Designing a helical minibinder against GrlR

The target is GrlR, a negative regulator of type III secretion, here from Alphaproteobacteria. The site is a face of β-strands and adjoining loops, where nonpolar side chains and glycines lie among polar and charged groups. The binder is a helical protein of 94 residues. All structures and binding changes described here are computational predictions, not observations.

Target sequence: MTIRNGLYHITVEMLDGVKGGNQGVMVVRDGTLRGGDSFFYAYGTYTCANGKWKGEVTNQEHSPTFGARPIWERKVVTIGFTGTYTDEGAETDGISLAGKQSIRFKSKLRLLVPD

Starting binder: MSEDIEELLKELEEKAKEVAKFEEENDDDEEILEIFDSWHEIAVELVKEMRKQGYSYEEIREILREIREKAKKESVFFAAFIKTLIDNLEDIGD

Computed backbone of the complex, before any changes:
Amino acid sequence: MTIRNGLYHITVEMLDGVKGGNQGVMVVRDGTLRGGDSFFYAYGTYTCANGKWKGEVTNQEHSPTFGARPIWERKVVTIGFTGTYTDEGAETDGISLAGKQSIRFKSKLRLLVPD
Amino acid sequence: MSEDIEELLKELEEKAKEVAKFEEENDDDEEILEIFDSWHEIAVELVKEMRKQGYSYEEIREILREIREKAKKESVFFAAFIKTLIDNLEDIGD
């Protein structure tokens, strides 16, 4: 069973001690990922099998954030991830080089519109 | 290529194998962040040493791209780190 193609809601939490996270949408389709939120767009690839998936997502700014976010001083950040999925959604556990330190990211995806 | 650069590249490969092991075996180990931070420090040192020895940023990117292509087979975390390094190389090398 592979992850279902479709449009997902995504929440992303950075585990850096700062409260809050980002929410957006992500299209999952045939080994590719495309999505975004108010300030960033994201694109990447994944592989999946037996309820587990892994891949990478590159994030770039599409709109001004009114100053640098302290963690994302880099213009382009790629997050590697592993995780699990079901018929209804998915989870990821990711790591990214954000500035001088690596930071763990967690995300939850909820299927909104199946293909 | 100098002995110093070769030694740093070897260390990066050893760290990549450590990351691949954690990626495959266990997802709750805080130790993985320490491995990545150590890897990042070595990568910064490598880039600065290559710049000191006269490598252009384009030459360094080509070397890193080759490392990334091999790494993709073993670790999504490591491959993603290399891509971030490539995409921000001038900021890291300074």

The binder meets the site mainly through helices 2 and 4. Each variant is made from, and compared with, the best design so far, called the incumbent. Substitutions always refer to the binder.

1. Once D29I/L33E/I92F is made, the predicted interaction is strengthened, and this variant becomes the incumbent. In helix 2, Ile29 replaces an unengaged aspartate and lies against target Asp93, Gly94, Ile95 and Arg104, while position 33 shifts from target Ser102 to Arg104. In helix 4, Phe92 keeps the contact with target Arg74 and adds Leu97. Broader nonpolar coverage may help, though no substitution is tested alone.

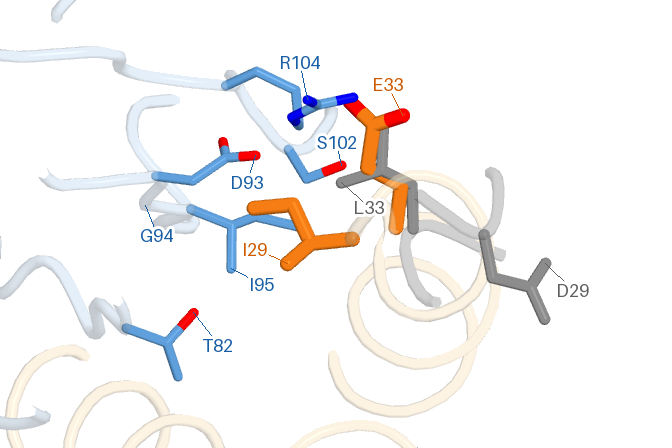
D29I/L33E near target Ile95 and Arg104, with the old binder laid onto the new pose, old side chains gray, new ones orange and target residues blue. Dashes in these pictures mark polar contacts in a single prediction; a bond that most other predictions lack is treated as absent in the text.

2. Scoring E23D/R68K/F92R suggests much poorer binding. In helix 1, the shorter Asp23 loses the salt bridge that glutamate makes to target Lys54. Arg92 gives up the ring's contacts with target Arg74 and Leu97, perhaps repelled by the former. Lys68, in helix 3, preserves the bridge to target Glu56, so the other changes are likelier causes.

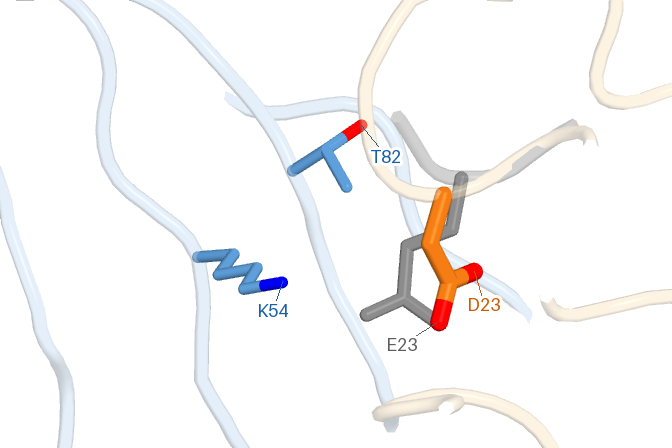
E23D with target Lys54 and Thr82.

3. With H40V, the binder is predicted to hold the target more firmly, and the substitution is kept. This helix 2 position loses a hydrogen bond to the backbone of target Lys100, but still touches Leu97 and Lys100 and adds Gln101. Binder Asp91 and Phe92 now also reach target Lys100. A compact nonpolar side chain may let that loop settle closer.

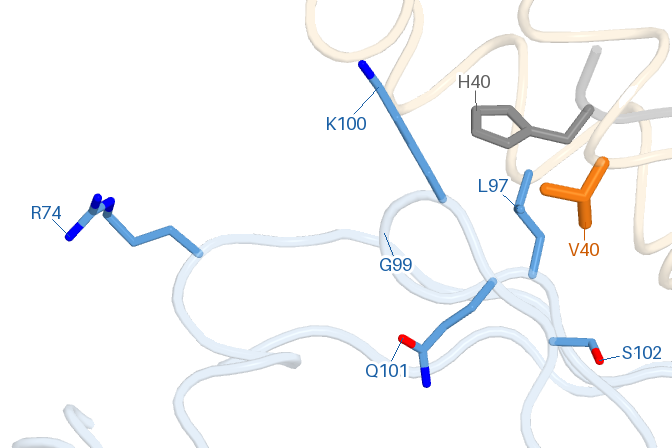
H40V with target Leu97, Lys100 and Gln101.

4. With E30A/R68Q/F77W, the modelled grip is far worse. Neutral Gln68 forfeits the salt bridge to target Glu56. In helix 4, Trp77 stays over target Gly80, Phe81 and Thr82 and gains a backbone hydrogen bond, but leaves Gly94 and Ile95, suggesting that the larger ring fits less well. Position 30 remains marginal to the interface.

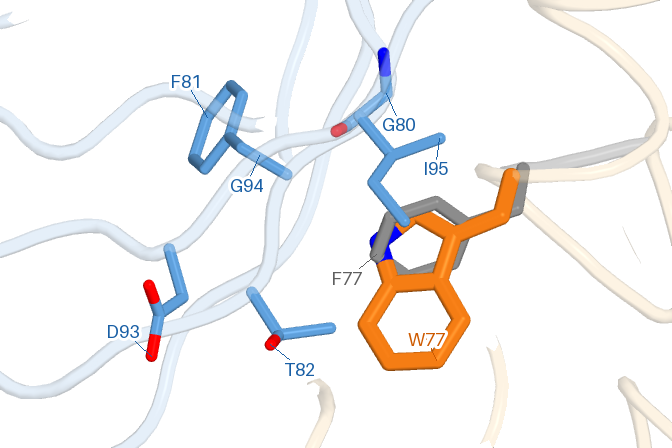
F77W with target Gly80, Phe81, Thr82 and Ile95.

5. Once E25K/I32P/E33I/D87Y is made, the predicted interaction is severely undermined. Pro32 nearly loses the contact that isoleucine makes with target Ile95, and proline, lacking an amide hydrogen, may distort helix 2. Ile33 keeps the same partners but cannot complement the charge of target Arg104. Lys25 still only grazes target Lys52, and Tyr87 stays against target Val76.

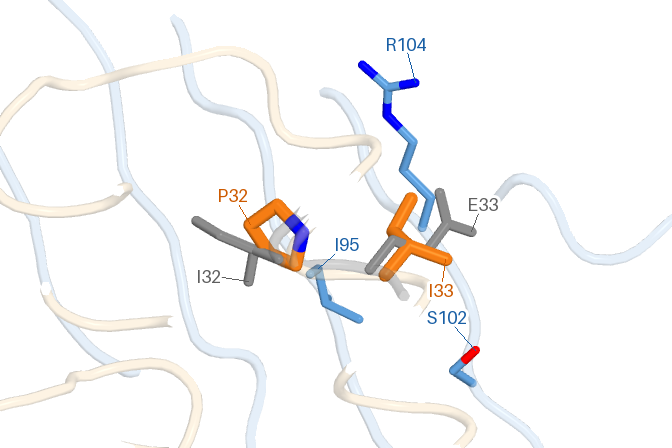
E33I/I32P with target Ile95, Ser102 and Arg104.

6. Scoring N26S/E30Y/T84E/D87G suggests poorer binding. In the loop after helix 1, Ser26 loses the asparagine's contact with target Lys52 and its hydrogen bonds to Thr82 and the Gly83 backbone. Gly87 drops the contact with target Val76 and may loosen helix 4, while Tyr30 adds little. These losses apparently outweigh a new salt bridge from Glu84 to target Arg74.

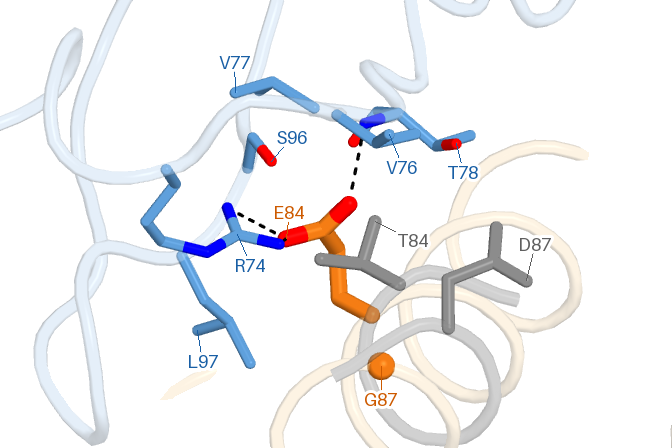
T84E/D87G with target Arg74, Val76 and Thr78.

7. With N26R/E33M/F77K/F92P, the binder is expected to hold the target less firmly. Arg26 and Pro92 both disengage. Lys77 hydrogen-bonds to target Thr82 but no longer covers Phe81 or Gly94, plausibly because a flexible chain is a poor substitute for a flat ring. Met33 extends its contacts to target Ser102 and Ile103 without rescuing the variant.

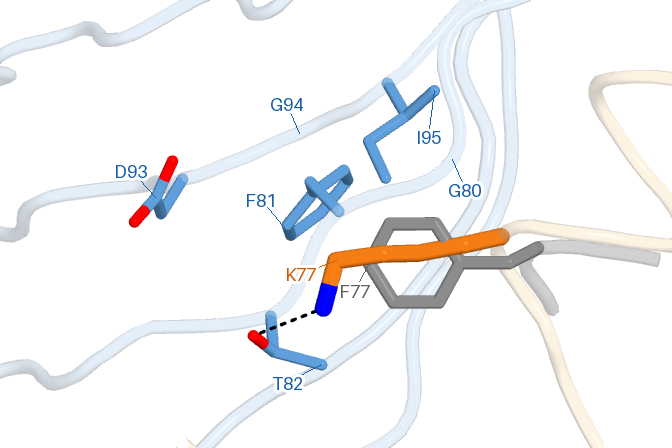
F77K with target Gly80, Thr82 and Ile95.

8. With R68H/V76H/A80K/T84G, the predicted grip is far worse, and the model finds no reliable placement for the binder. In the incumbent, helix 4 sets Val76 against target Lys54 and Gly55, and Ala80 against Thr78, so larger side chains may crowd this close approach. The substitutions also remove the arginine paired with target Glu56 and the threonine bonded to the target Thr78 backbone.

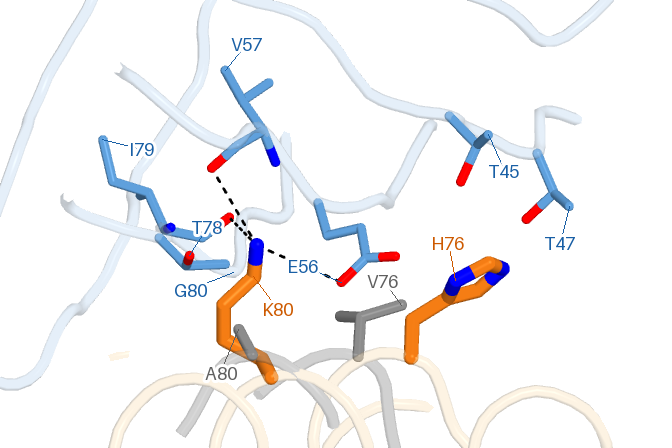
A80K/V76H with target Glu56, Thr78 and Gly80.

9. Once E25K/F36W/K83R/T84F is made, the computed interaction is greatly weakened. In helix 2, Phe36 spans target Ile95, Ser96, Leu97 and Ser102, whereas Trp36 retains only Leu97. Phe84 reaches target Gly99 but loses the hydrogen bond to the Thr78 backbone. Both rings may be too bulky. Arg83 gains a hydrogen bond to target Thr58, and Lys25 makes no lasting contact.

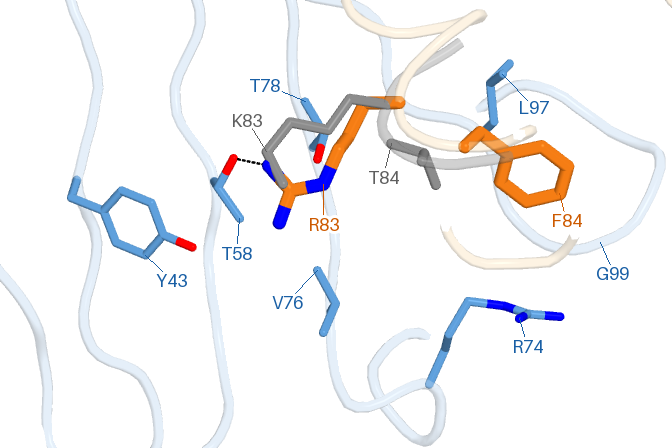
T84F/K83R with target Thr58, Thr78, Leu97 and Gly99.

10. Scoring V76P suggests poorer binding. Proline touches target Lys54 and Gly55 just as valine does, so the local contacts do not explain the result. The distant hydrogen bond between binder Asp91 and target Lys100 disappears, which could reflect a disturbance transmitted along helix 4.

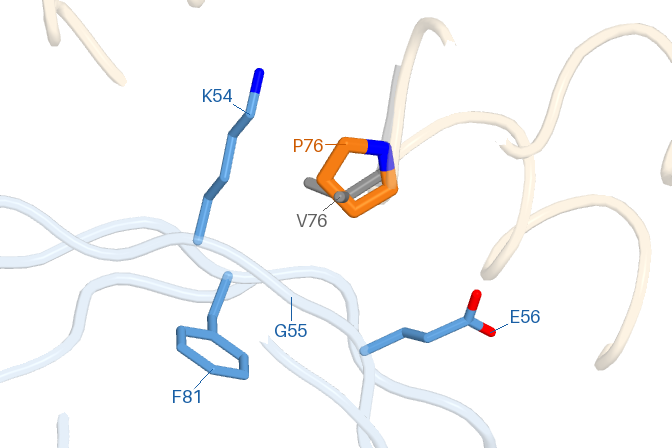
V76P with target Lys54 and Gly55.

11. With V40T/K83E/F92L, the modelled hold is much less firm. Thr40 puts a hydroxyl beside target Leu97 and loses Gln101. Glu83 reverses a charge and keeps target Thr78 but not Thr58. Leu92 only skims target Gly99 and Lys100, where phenylalanine rests against Leu97 and Lys100, so nonpolar character alone may be insufficient here.

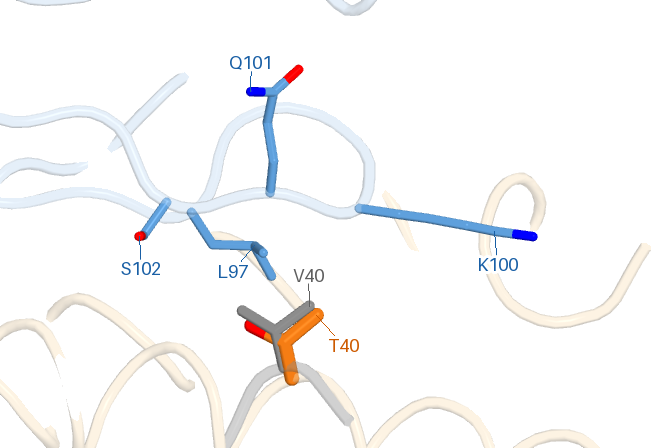
V40T with target Leu97, Lys100 and Gln101.

12. With E23Y/N26Q/A79G/F92M, the binder is predicted to grip far worse. Tyr23 exchanges the salt bridge to target Lys54 for contact with Thr82. Gln26 keeps the amide but loses the hydrogen bonds to target Thr82 and Gly83, suggesting that length matters. Met92 retains target Leu97 and trades Lys100 for Gly99. Gly79 stays peripheral but may destabilize helix 4.

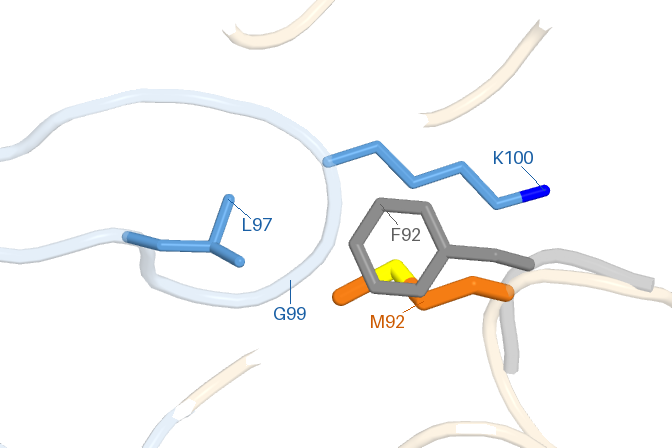
F92M with target Leu97, Gly99 and Lys100.

13. Once E30D/V76P/T84N is made, the predicted interaction is undermined. Asp30 gains a salt bridge to target Arg104, and Asn84 keeps the hydrogen bond to the target Thr78 backbone while adding one to Ser96. Pro76, with its partners unchanged, is already unfavorable alone and may mask any benefit from these additions.

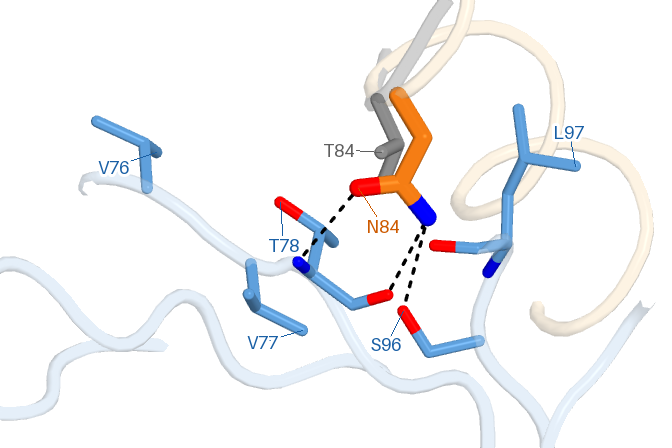
T84N with target Thr78, Ser96 and Leu97.

14. Scoring E25Q/F36R/R68K/N88L suggests much poorer binding, with no trustworthy model of the complex. Arg36 puts a charge where phenylalanine covers target Ile95 and Leu97, a plausible cause. Leu88 cannot make the asparagine's side-chain hydrogen bonds near the target Val76 backbone. The changes at peripheral position 25 and at position 68, opposite target Glu56, are milder.

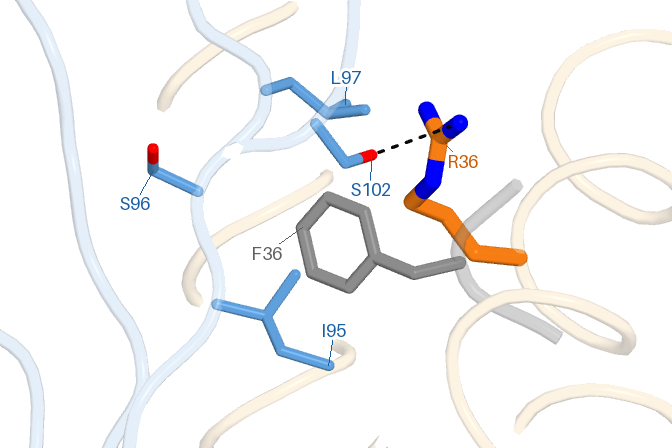
F36R with target Ile95, Ser96, Leu97 and Ser102.

15. With E30R/V76T/L85R/D87K, the expected hold is far less firm, and the binder's placement is again uncertain. Arg30 brings positive charge near target Arg104, Arg85 near Leu97, and Lys87 near Val76. Thr76 adds polarity where valine meets target Lys54 and Gly55. Repulsion from this rather basic face is possible, but no contacts can be read to confirm it.

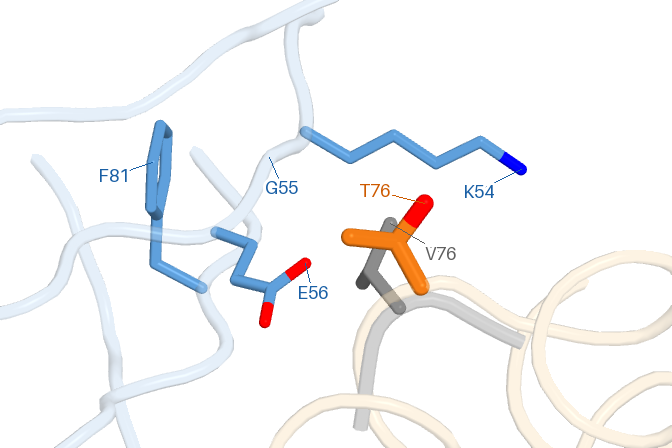
V76T with target Lys54, Gly55 and Glu56.

16. With M1S/D27E/K83Q/T84N, the predicted grip is better, and this variant becomes the incumbent. Asn84 again hydrogen-bonds to both target Ser96 and the Thr78 backbone, now without Pro76. Gln83 keeps target Thr78 but leaves Thr58, and positions 1 and 27 remain unengaged. Binder Glu33 gains a hydrogen bond to target Ser102, and binder Asp91 a salt bridge to target Arg74. Asn84 is a plausible contributor, though its effect is not isolated.

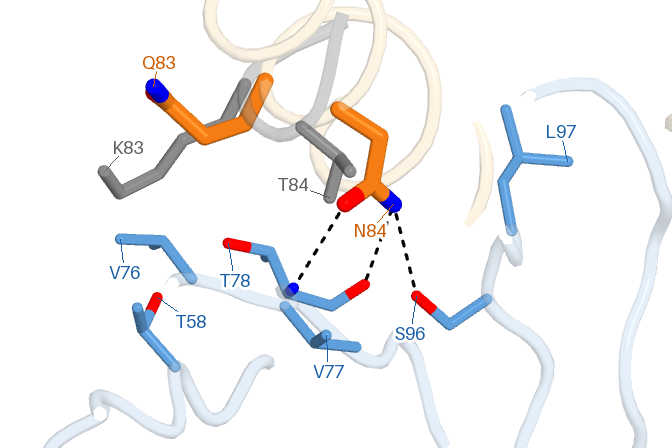
T84N/K83Q with target Thr58, Thr78 and Ser96.

17. Once I32T is made, the computed interaction is weakened. Threonine still touches target Ile95, but offers less hydrocarbon surface to this nonpolar partner. Helix 2 also seems to shift: binder Glu33 loses its hydrogen bond to target Ser102, and binder Val40 leaves target Leu97.

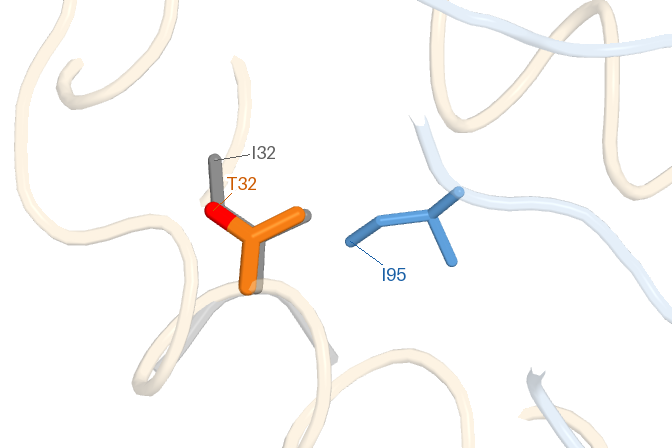
I32T with target Ile95.

18. Scoring F81Y suggests much poorer binding. In helix 4, tyrosine keeps the contact with target Leu97, adds Ile95 and Ser96, and hydrogen-bonds to Ser102. However, binder Ile32, Glu33 and Asn26 lose their links to target Ile95, Ser102 and the Gly83 backbone, respectively. The added hydroxyl probably displaces its neighbors, so more contacts at one position need not mean a better fit.

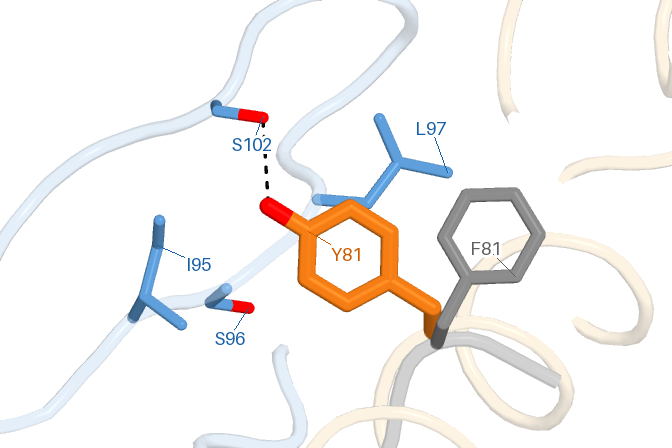
F81Y with target Ile95, Ser96, Leu97 and Ser102.

The best design is variant 16, which combines D29I/L33E/I92F, H40V and M1S/D27E/K83Q/T84N. It is predicted to bind far better than the starting design, and its interface is modelled with confidence.

Final binder: SSEDIEELLKELEEKAKEVAKFEEENEDIEEIEEIFDSWVEIAVELVKEMRKQGYSYEEIREILREIREKAKKESVFFAAFIQNLIDNLEDFGD

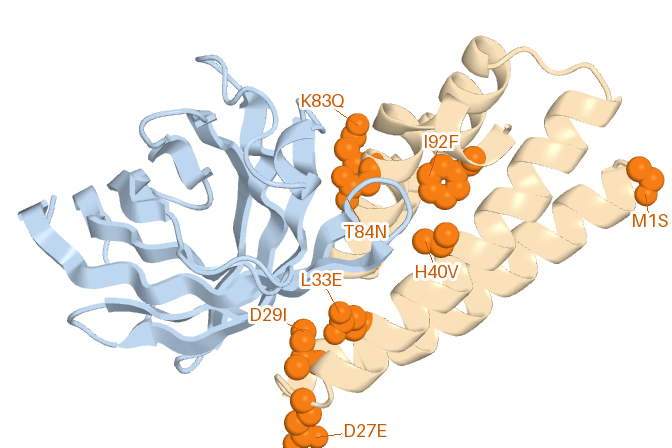
The whole final complex, with the target pale blue, the binder pale orange and side chains that differ from the start as orange spheres.

The predictions favor a closely fitted nonpolar center over target Ile95 and Leu97. The binder supplies it with aliphatic side chains at 29, 32 and 40 and phenylalanines at 36, 77 and 81, while Phe92 rests against target Lys100. Compact binder residues, Val76 and Ala80, suit the close approach to target Gly55 and Thr78.

Around this center, the models favor polar groups of matching charge and reach. Binder Glu23 and Glu24 pair with target Lys54, Glu33 with Arg104, Arg68 with Glu56, and Asp91 with Arg74. Binder Asn26 hydrogen-bonds to the target Gly83 backbone, and binder Asn84 to target Thr78 and Ser96.

The clearest things to avoid, each predicted to be unfavorable alone, are proline at binder position 76, threonine at 32, tyrosine at 81 and histidine in place of valine at 40. Evidence from combined substitutions, which is less certain, also argues against enlarging or charging the central rings, replacing Asn26 or Phe92, and adding positive charge near the target's arginines.